# Fitting an antibody to a mixed surface of charge and grease

How does an antibody grip a surface where acidic and basic side chains lie among hydrophobic ones? It must cover the greasy patches without burying a charge that has no partner. That is the problem posed by the strands and neighbouring loop of our target, an MBL fold hydrolase from an unclassified Ascovirus.

Target sequence: MTTPIVNNDKYPMREISIDYGVDGNFTIYNLDPNNKVLKFVGVFKGARAEEMVKYNVRQVSSGVYMIWWYECRTSNIVHHVENFNTNTVYSTIFDRVNSIMYATKGNITNKILL

Starting antibody Fv: VH: EVQLVESGPGLVKPSETLSLTCTVSRFSINYDYWTWIRQPPGKGLEWIGGIYVGLMTFYSSWAKSRVTISVDTSKNQFSLKLSSVTAADTAVYYCARKQYRIYNQPSGIDLWGQGTLVTVSS VL: DIQMTQSPSSLSASVGDRVTITCQSIKSSRDLRVGWYQQKPGKAPKLLIYEADKLQSGVPSRFSGSGSGTDFTLTISSLQPEDFATYYCAGYNLATEPLTFGQGTKVEIK

Here is the predicted structure of the unmutated complex.
């Protein structure tokens, strides 16, 4: 396990739901904001997943956040740019097993502040 | 094949601490959610708590003040400590694995130890 | 913590009967997930149904689950002698993780 040096920004939401249209949907639960643990549940490109991960977060500008994590069970690397002003998410998923990068845009359909 | 085995004293005196260890074979405890469940004789199942190693530990509401769940990754073991026991804590104690659904895997408690009876008695 | 109320507490049925066991949560939630477990005397429980209606690998197809919201059902379409056991529902919440078992239903074969 590596511990990268990242800033200590705080993710603002307790929960968000993201609709990727035909690509699927996810809900993200901010289980431990202080230790930066989240759980995600949903479907992306036909693949159903539920997993708990340690996340990283950085505020890019007012209402705009980068949030990213590594998924130990799938070896995926996931990176979001989440804009809470426009309720949009730009997501990339690097599938390390198959060496494939997915990039897509989603809409935030539900959000609950901490 | 993955196996879970509970170990620890079968008899504990009132007011002392009940201590159990679950040894997991042929699978790393780093990748799943590991849980303790108990069953008083003749009664139903009662969830105690669980741990996702390196991330979070969860407890039932009654357990929060009395229970500690911990991990020893070098021995591939997770443990239960229950303080200040009374006769009401007499039960068969199970360790178990709860899987989250990833792809086609089931979501639920799919692996159980055989259980160990712990009696609280003078 | 989630509360799951299971009924009946016991039942007797004949081989070949359709058996229905219900489990009810106090509060409906999009995040509630329900599983069903079988426990034979002296043995650890065995997962039968996960996510309300999905059959675990190796479980006979006479077992099925249904339900949503607050009401969940386990059905045995044609009871067999080996189905003598106690059945538990269990609920957990995706957002908070606490797990709670119902009180159990003892199924006796006539």
């Amino acid at each position: 396990m590596t511990t990268p040096i990242v800033n200590n920004d705080k993710y603002p939401m307790r929960e968000i739901s993201i609709d990727y249209g035909v690509d699927g949907n996810f809900t993200i639960y901010n289980l431990d904001p202080n230790n930066k643990v989240l759980k995600f549940v949903g479907v992306f490109k036909g693949a159903r997943a539920e997993e708990m991960v340690k996340y990283n977060v950085r505020q890019v500008s007012s209402g705009v956040y980068m949030i990213w994590w590594y998924e130990c069970r799938t070896s995926n690397i996931v990176h979001h740019v989440e804009n809470f002003n426009t309720n949009t998410v730009y997501s990339t998923i690097f599938d390390r097993v198959n060496s494939i990068m997915y990039a897509t845009k989603g809409n935030i359909t539900n959000k609950i502040l901490l | 094949e993955v196996q879970l085995v509970e170990s620890g004293p079968g008899l504990v005196k009132p007011s002392e601490t009940l201590s159990l260890t679950c040894t997991v074979s042929r699978f790393s405890i780093n990748y799943d959610y590991w849980t303790w469940i108990r069953q008083p004789p003749g009664k139903g199942l009662e969830w105690i708590g669980g741990i996702y190693v390196g991330l979070m530990t969860f407890y039932s509401s009654w357990a929060k003040s009395r229970v500690t769940i911990s991990v020893d990754t070098s021995k591939n073991q997770f443990s239960l400590k229950l303080s200040s026991v009374t006769a009401a804590d007499t039960a068969v104690y199970y360790c178990a694995r709860k899987q989250y659904r990833i792809y086609n895997q089931p979501s639920g408690i799919d692996l159980w130890g055989q259980g160990t009876l712990v009696t609280v008695s003078s | 913590d989630i509360q799951m109320t299971q009924s009946p507490s016991s039942l007797s049925a004949s081989v070949g009967d359709r058996v229905t066991i219900t489990c009810q949560s106090i509060k409906s939630s999009r995040d509630l997930r329900v599983g069903w477990y079988q426990q034979k005397p002296g043995k650890a429980p065995k997962l039968l149904i996960y996510e309300a209606d999905k059959l675990q690998s190796g479980v006979p197809s006479r077992f099925s689950g249904s339900g949503s919201g607050t009401d969940f059902t386990l059905t045995i379409s044609s009871l067999q002698p080996e189905d003598f056991a106690t059945y538990y529902c269990a609920g957990y919440n995706l957002a908070t993780e606490p797990l709670t078992f119902g009180q159990g239903t003892k199924v006796e074969i006539k």

All structures here are computed, and the effect of each replacement is inferred from the modelled interface, with nothing measured. Numbering runs sequentially along each chain, without an antibody scheme. Antibody residues are marked heavy or light. Each mutant is built on and compared with the template, the best design so far.

## 1. Heavy Leu55

Does heavy Leu55 to Phe reduce binding to the target?

Prediction: Yes, it reduces it sharply. In CDR-H2, the leucine nestles against target Val37, Met52, Val53 and Lys54. With phenylalanine, no reliable binding arrangement emerges. Both are hydrophobic, so the likely trouble is fitting a larger, rigid ring.

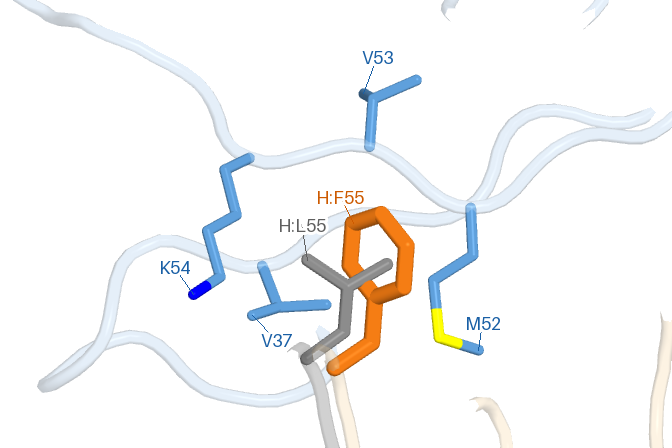
Heavy Leu55 to Phe beside target Val37, Met52, Val53 and Lys54, with the old side chain gray, the new one orange and target residues blue. Here and below, any dashes link polar atoms that lie close in one sampled model; some don't hold up in repeat predictions, and the text doesn't count them.

## 2. Heavy Tyr52

Does heavy Tyr52 to Asp compromise recognition of the target?

Prediction: Yes, severely. This CDR-H2 tyrosine rests on target Met52, and the mutant cannot be placed with confidence. A short carboxylate is probably a poor cover for methionine, especially near target Glu51.

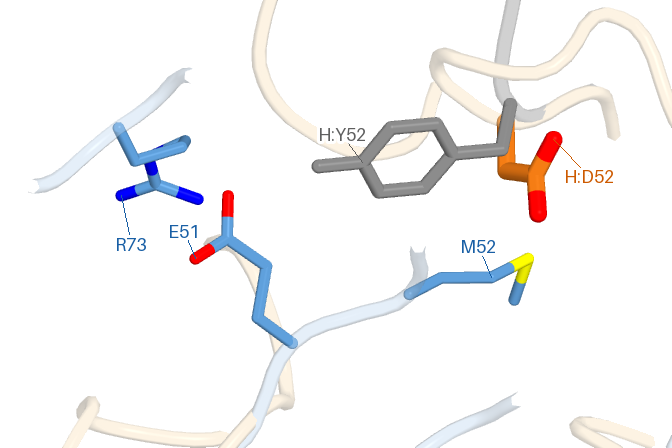
Heavy Tyr52 to Asp, laid onto the template's pose, with target Glu51, Met52 and Arg73.

## 3. Heavy Lys98 and Arg101

Is the mutant with heavy Lys98 to Arg and heavy Arg101 to Ile an improvement over the template?

Prediction: No, it is a step backward. In CDR-H3, isoleucine keeps the backbone hydrogen bond to target Glu50 and removes a like charge beside target Arg48, but also loses the packing there. Heavy Arg98 brings positive charge near target Lys39, where the lysine made no lasting contact. Either replacement could be responsible.

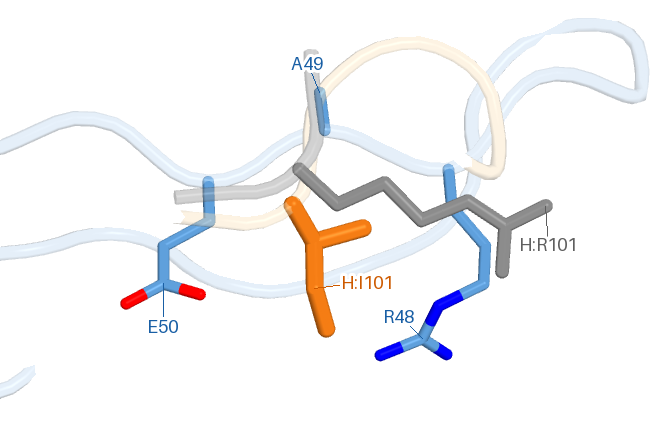
Heavy Arg101 to Ile with target Arg48, Ala49 and Glu50.

## 4. Heavy Tyr103 and light Glu51, Leu94 and Ala95

Assume heavy Tyr103 to Asp, light Glu51 to Phe, light Leu94 to Tyr and light Ala95 to Val are introduced. Is binding expected to drop?

Prediction: Yes, steeply, and the docking becomes uncertain. In the template, heavy Tyr103 lies against target Ala47 and Thr74 and pairs backbones with Arg48, which light Glu51 only grazes. Both CDR-L3 residues touch target Tyr29, with light Leu94 also reaching Val41 and bonding to Lys39. We cannot single out a cause.

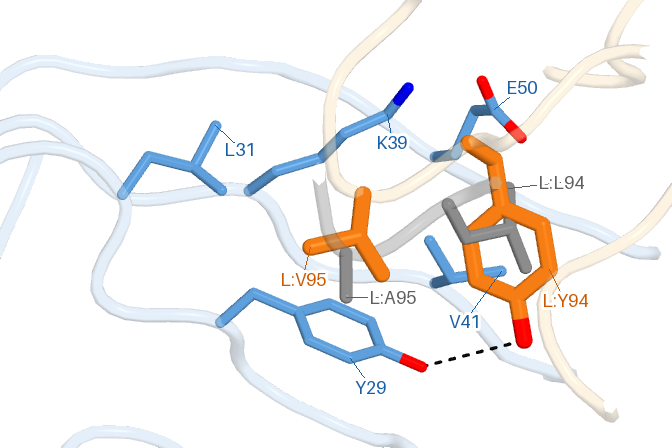
Light Leu94 to Tyr and Ala95 to Val with target Tyr29, Lys39 and Val41.

## 5. Heavy Leu55 and light Arg30

Do heavy Leu55 to Gln and light Arg30 to Phe reduce binding?

Prediction: Yes, greatly, leaving no dependable model of the complex. Glutamine brings a polar amide to the patch around target Val37 and Met52, while phenylalanine cannot keep the CDR-L1 salt bridge to target Glu15. Both plausibly cost something.

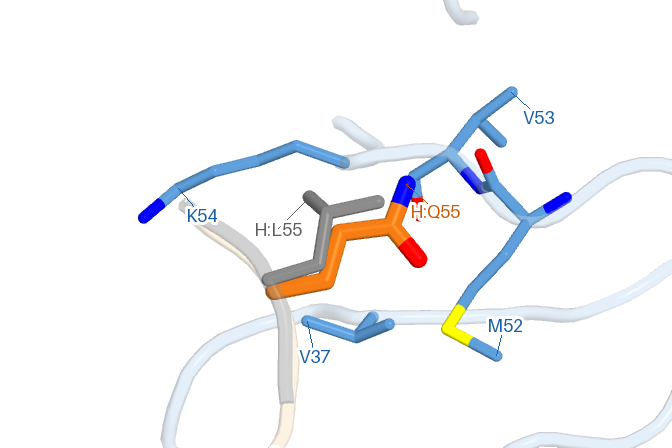
Heavy Leu55 to Gln, laid onto the template's pose, with target Val37, Met52, Val53 and Lys54.

## 6. Heavy Tyr100 and light Asp31, Leu94 and Ala95

Do heavy Tyr100 to Asp, light Asp31 to Ser, light Leu94 to Tyr and light Ala95 to Leu compromise recognition?

Prediction: Yes, recognition suffers. Heavy Asp100 trades packing on target Glu50 and Met52 for a salt bridge to Arg73. Light Ser31 and Tyr94 both let go of target Tyr29, though light Leu95 still touches it. The new charge pairing apparently fails to repay the lost contacts.

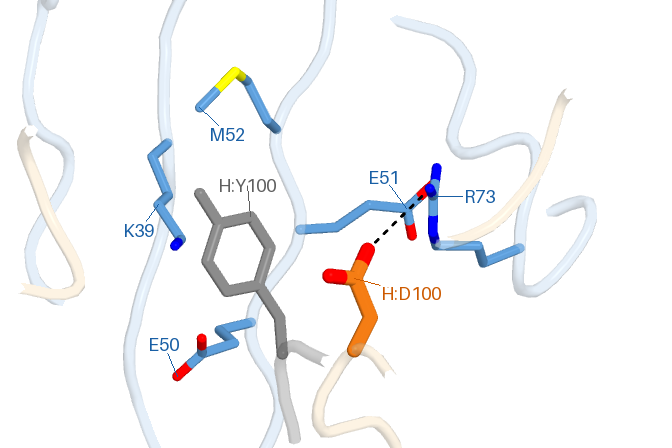
Heavy Tyr100 to Asp with target Glu50, Met52 and Arg73.

## 7. Light Leu94 and Ala95

Is the mutant with light Leu94 to Tyr and light Ala95 to Trp an improvement?

Prediction: No, it is a long step backward, with no convincing placement. Two large rings replace the compact side chains that sit against target Tyr29, so crowding is a reasonable guess.

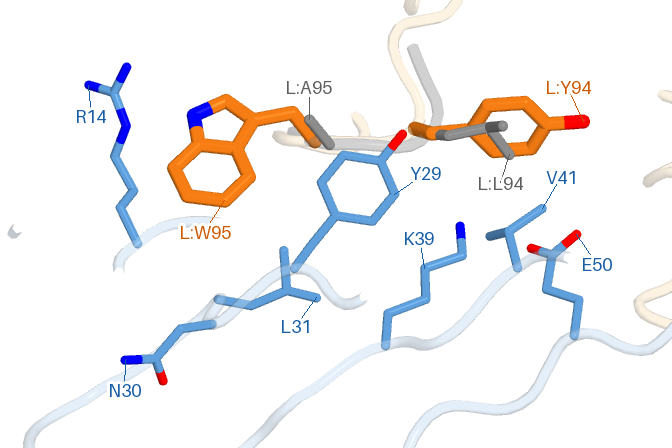
Light Leu94 to Tyr and Ala95 to Trp with target Tyr29, Lys39 and Val41.

## 8. Heavy Tyr31

Assume heavy Tyr31 to Asn is introduced. Is binding expected to drop?

Prediction: No, it rises. Both side chains touch target Cys72 from CDR-H1, so the contacts do not explain the gain. A small polar residue may simply suit this loop better. This mutant becomes the template.

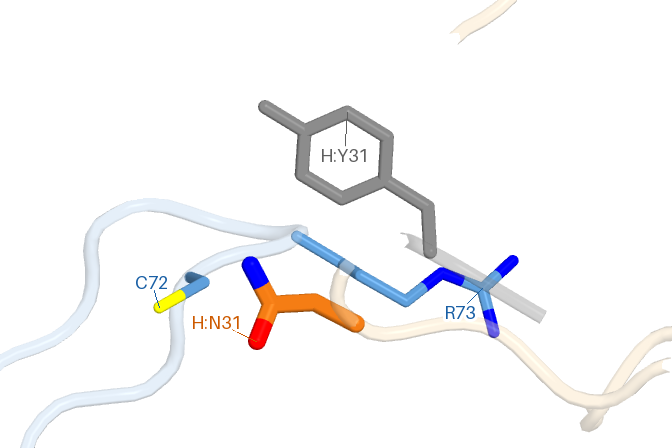
Heavy Tyr31 to Asn with target Cys72 and Arg73.

## 9. Heavy Tyr52, Leu55, Tyr100 and Ile102

Do heavy Tyr52 to Trp, Leu55 to Ile, Tyr100 to Lys and Ile102 to Asn reduce binding?

Prediction: Yes, drastically, and no trustworthy complex forms. In the template, the first three all touch target Met52, heavy Tyr52 also hydrogen-bonds to target Glu51, and heavy Ile102 leans on target Arg73. Reshaping so much of the cover over the methionine may be the problem.

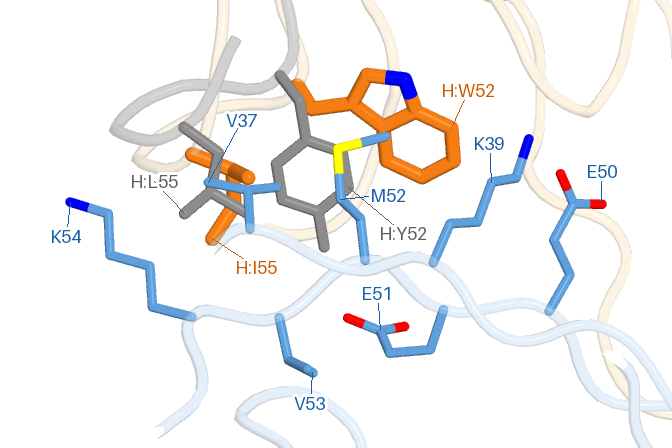
Heavy Leu55 to Ile and Tyr52 to Trp with target Val37, Glu51, Met52 and Lys54.

## 10. Light Leu94

Does light Leu94 to Ile compromise recognition?

Prediction: No, recognition is essentially unaffected. Isoleucine keeps the backbone hydrogen bond to target Lys39 and the contact with Val41, and also touches Tyr29. An aliphatic side chain of equal size seems to serve equally well. The template keeps leucine.

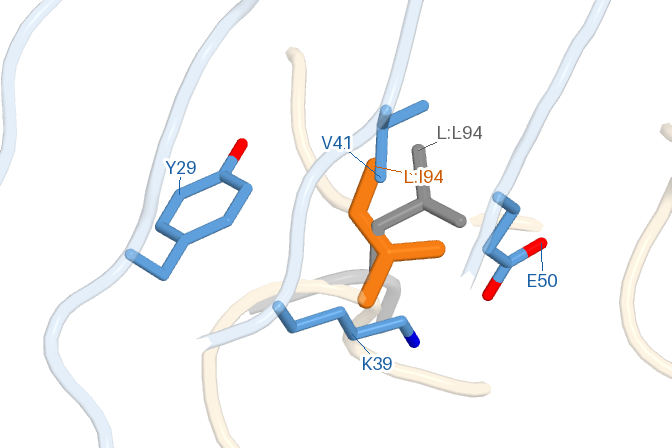
Light Leu94 to Ile with target Tyr29, Lys39 and Val41.

## 11. Heavy Ile102 and light Pro98

Is the mutant with heavy Ile102 to Leu and light Pro98 to Gln an improvement?

Prediction: Yes, an improvement. Leucine branches farther from the backbone and reaches target Thr74 as well as Arg73, although heavy Asp32 loses its salt bridge to that arginine. Light position 98 makes no persistent contact either way, but removing proline could alter CDR-L3, so the credit stays undivided. Both replacements enter the template.

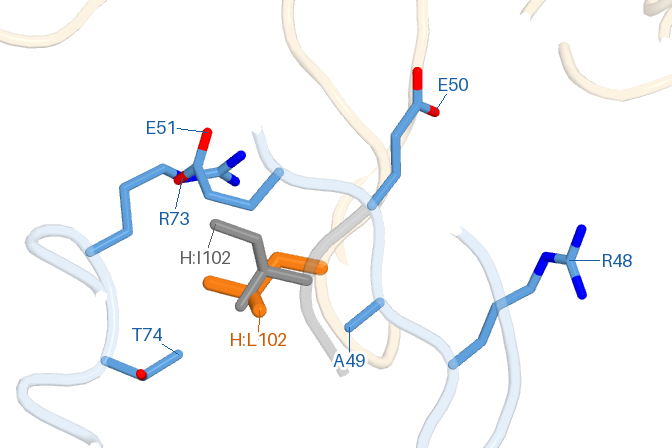
Heavy Ile102 to Leu with target Arg73 and Thr74.

## 12. Heavy Leu55, Tyr100 and Tyr103 and light Leu94

Assume heavy Leu55 to Ile, heavy Tyr100 to Ser, heavy Tyr103 to Leu and light Leu94 to Trp are introduced. Is binding expected to drop?

Prediction: Yes, heavily, and the pose becomes unreliable. The mutant removes rings from target Ala47 and the Glu50 to Met52 stretch, alters the branching beside Val37, and adds bulk at Val41. Any of these might spoil the fit.

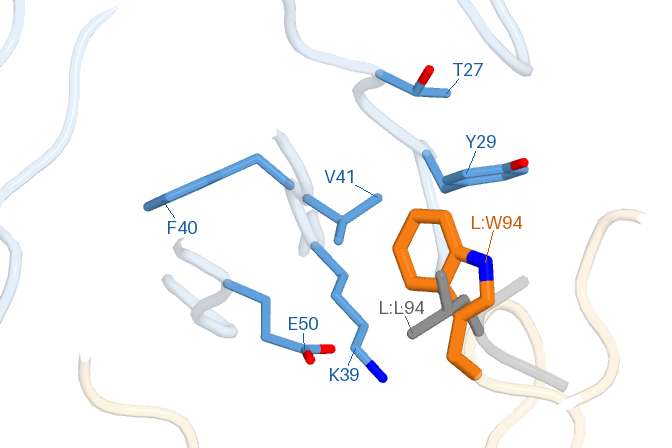
Light Leu94 to Trp with target Tyr29, Lys39 and Val41.

## 13. Heavy Tyr100 and Arg101 and light Asp31 and Tyr92

Do heavy Tyr100 to Leu, heavy Arg101 to Gly, light Asp31 to Asn and light Tyr92 to Asp reduce binding?

Prediction: No, they increase it. Heavy Leu100 stays against target Glu50 and Glu51 but releases Met52 and Arg73. Heavy Gly101 keeps a backbone bond to target Glu50 while removing the positive charge beside Arg48. Light Asn31 holds target Tyr29 as aspartate did, and light Asp92 gives up hydrogen bonds to target Lys39 and Glu50.

Elsewhere, heavy Asn31 gains a backbone bond to target Arg73, and heavy Asp32 recovers its salt bridge there. Less repulsion and a more flexible CDR-H3 may help, but no replacement is isolated. All four join the template.

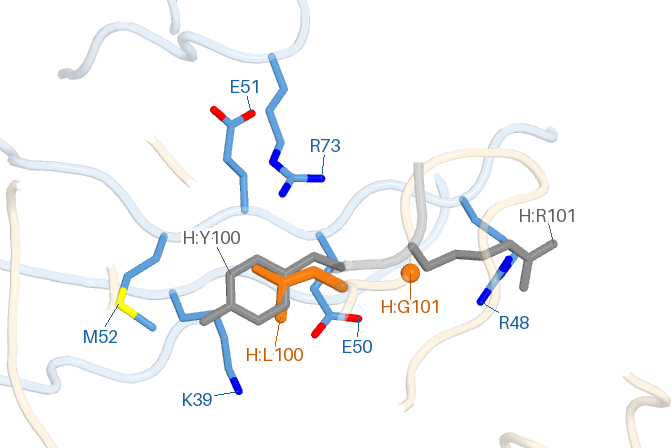
Heavy Tyr100 to Leu and Arg101 to Gly with target Arg48, Glu50, Glu51 and Met52.

## 14. Light Leu94

Does light Leu94 to Phe compromise recognition?

Prediction: Yes, badly. The backbone bond to target Lys39 survives, but the side chain touches Val41 instead of Tyr29. Heavy Gly101 also loses its bond to target Glu50, and heavy Leu100 leaves Glu51. The ring seems to disturb the fit well beyond its own loop.

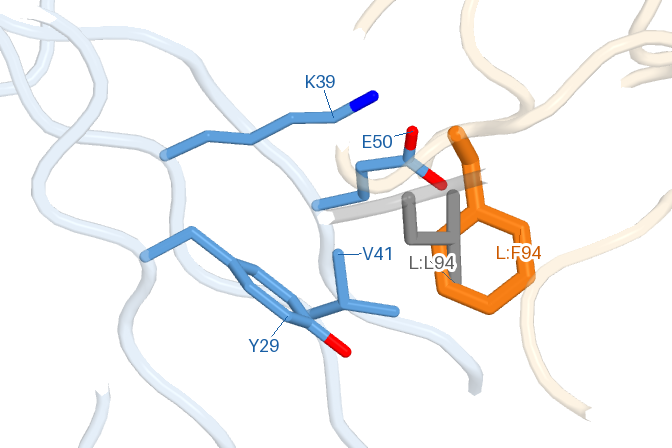
Light Leu94 to Phe with target Tyr29, Lys39 and Val41.

## 15. Heavy Asn31 and light Glu97

Is the mutant with heavy Asn31 to Thr and light Glu97 to Leu an improvement?

Prediction: No, it falls behind. Threonine loses target Cys72 and the bond to Arg73, which it now only brushes. Leucine keeps target Leu31 and adds Met52, but forfeits the salt bridge to Lys39. The extra hydrophobic contact apparently cannot offset these losses.

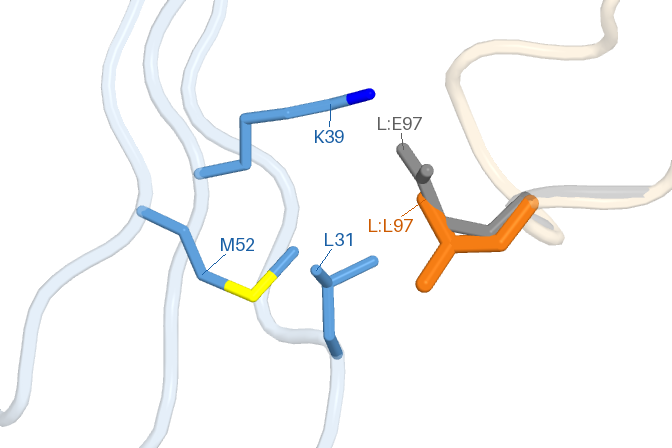
Light Glu97 to Leu with target Leu31, Lys39 and Met52.

## 16. Heavy Gln105 and light Asn31

Assume heavy Gln105 to Asp and light Asn31 to His are introduced. Is binding expected to drop?

Prediction: No, it stays about level. Aspartate keeps the backbone bond to target Arg48 but loses the hydrogen bond to Arg73. Histidine keeps target Tyr29 and adds a bond to Glu15. The effects may cancel, and the template is unchanged.

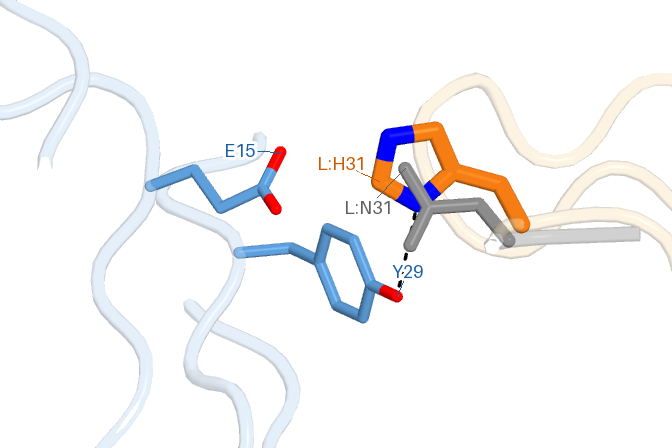
Light Asn31 to His with target Glu15 and Tyr29.

## What does this target want?

The best design is mutant 13, which carries forward mutants 8 and 11. It is predicted to bind far better than the start, with a confidently modelled interface.

Final sequence: VH: EVQLVESGPGLVKPSETLSLTCTVSRFSINNDYWTWIRQPPGKGLEWIGGIYVGLMTFYSSWAKSRVTISVDTSKNQFSLKLSSVTAADTAVYYCARKQLGLYNQPSGIDLWGQGTLVTVSS VL: DIQMTQSPSSLSASVGDRVTITCQSIKSSRNLRVGWYQQKPGKAPKLLIYEADKLQSGVPSRFSGSGSGTDFTLTISSLQPEDFATYYCAGDNLATEQLTFGQGTKVEIK

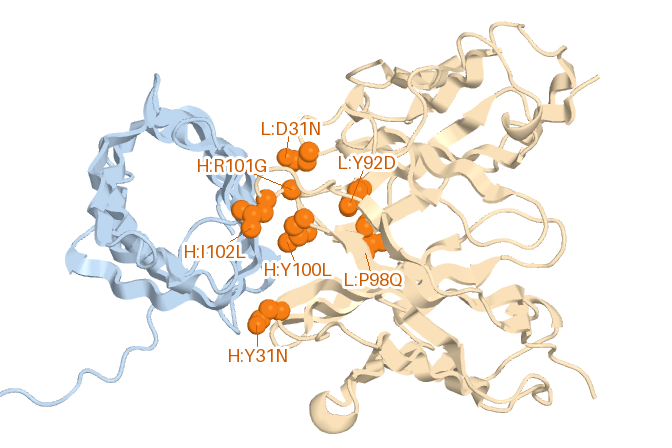
The final complex, with the target pale blue, the antibody pale orange and side chains that differ from the start as orange spheres.

The predictions favor a snug hydrophobic cover around target Met52 and Val37: leucine at heavy 55 and tyrosine at heavy 52, with heavy Met56 and Phe58 alongside. Near target Tyr29, they favor leucine or isoleucine at light 94, with light Ala95 retained.

At target Cys72, they prefer asparagine to tyrosine at heavy 31. Along the target's Arg48 to Glu51 strand and its Arg73 loop, they favor heavy Leu100, Gly101, Leu102 and Tyr103, secured by backbone hydrogen bonds, though these were judged only in combinations.

The favored design also gives target charges opposite partners: heavy Asp32 for Arg73, and light Arg30, Arg33, Glu51 and Glu97 for Glu15, Glu50, Arg48 and Lys39, respectively.

The clearest things to avoid are phenylalanine at heavy 55, aspartate at heavy 52 and an aromatic ring at light 94. More tentatively, the predictions disfavor trading salt bridges for hydrophobic side chains.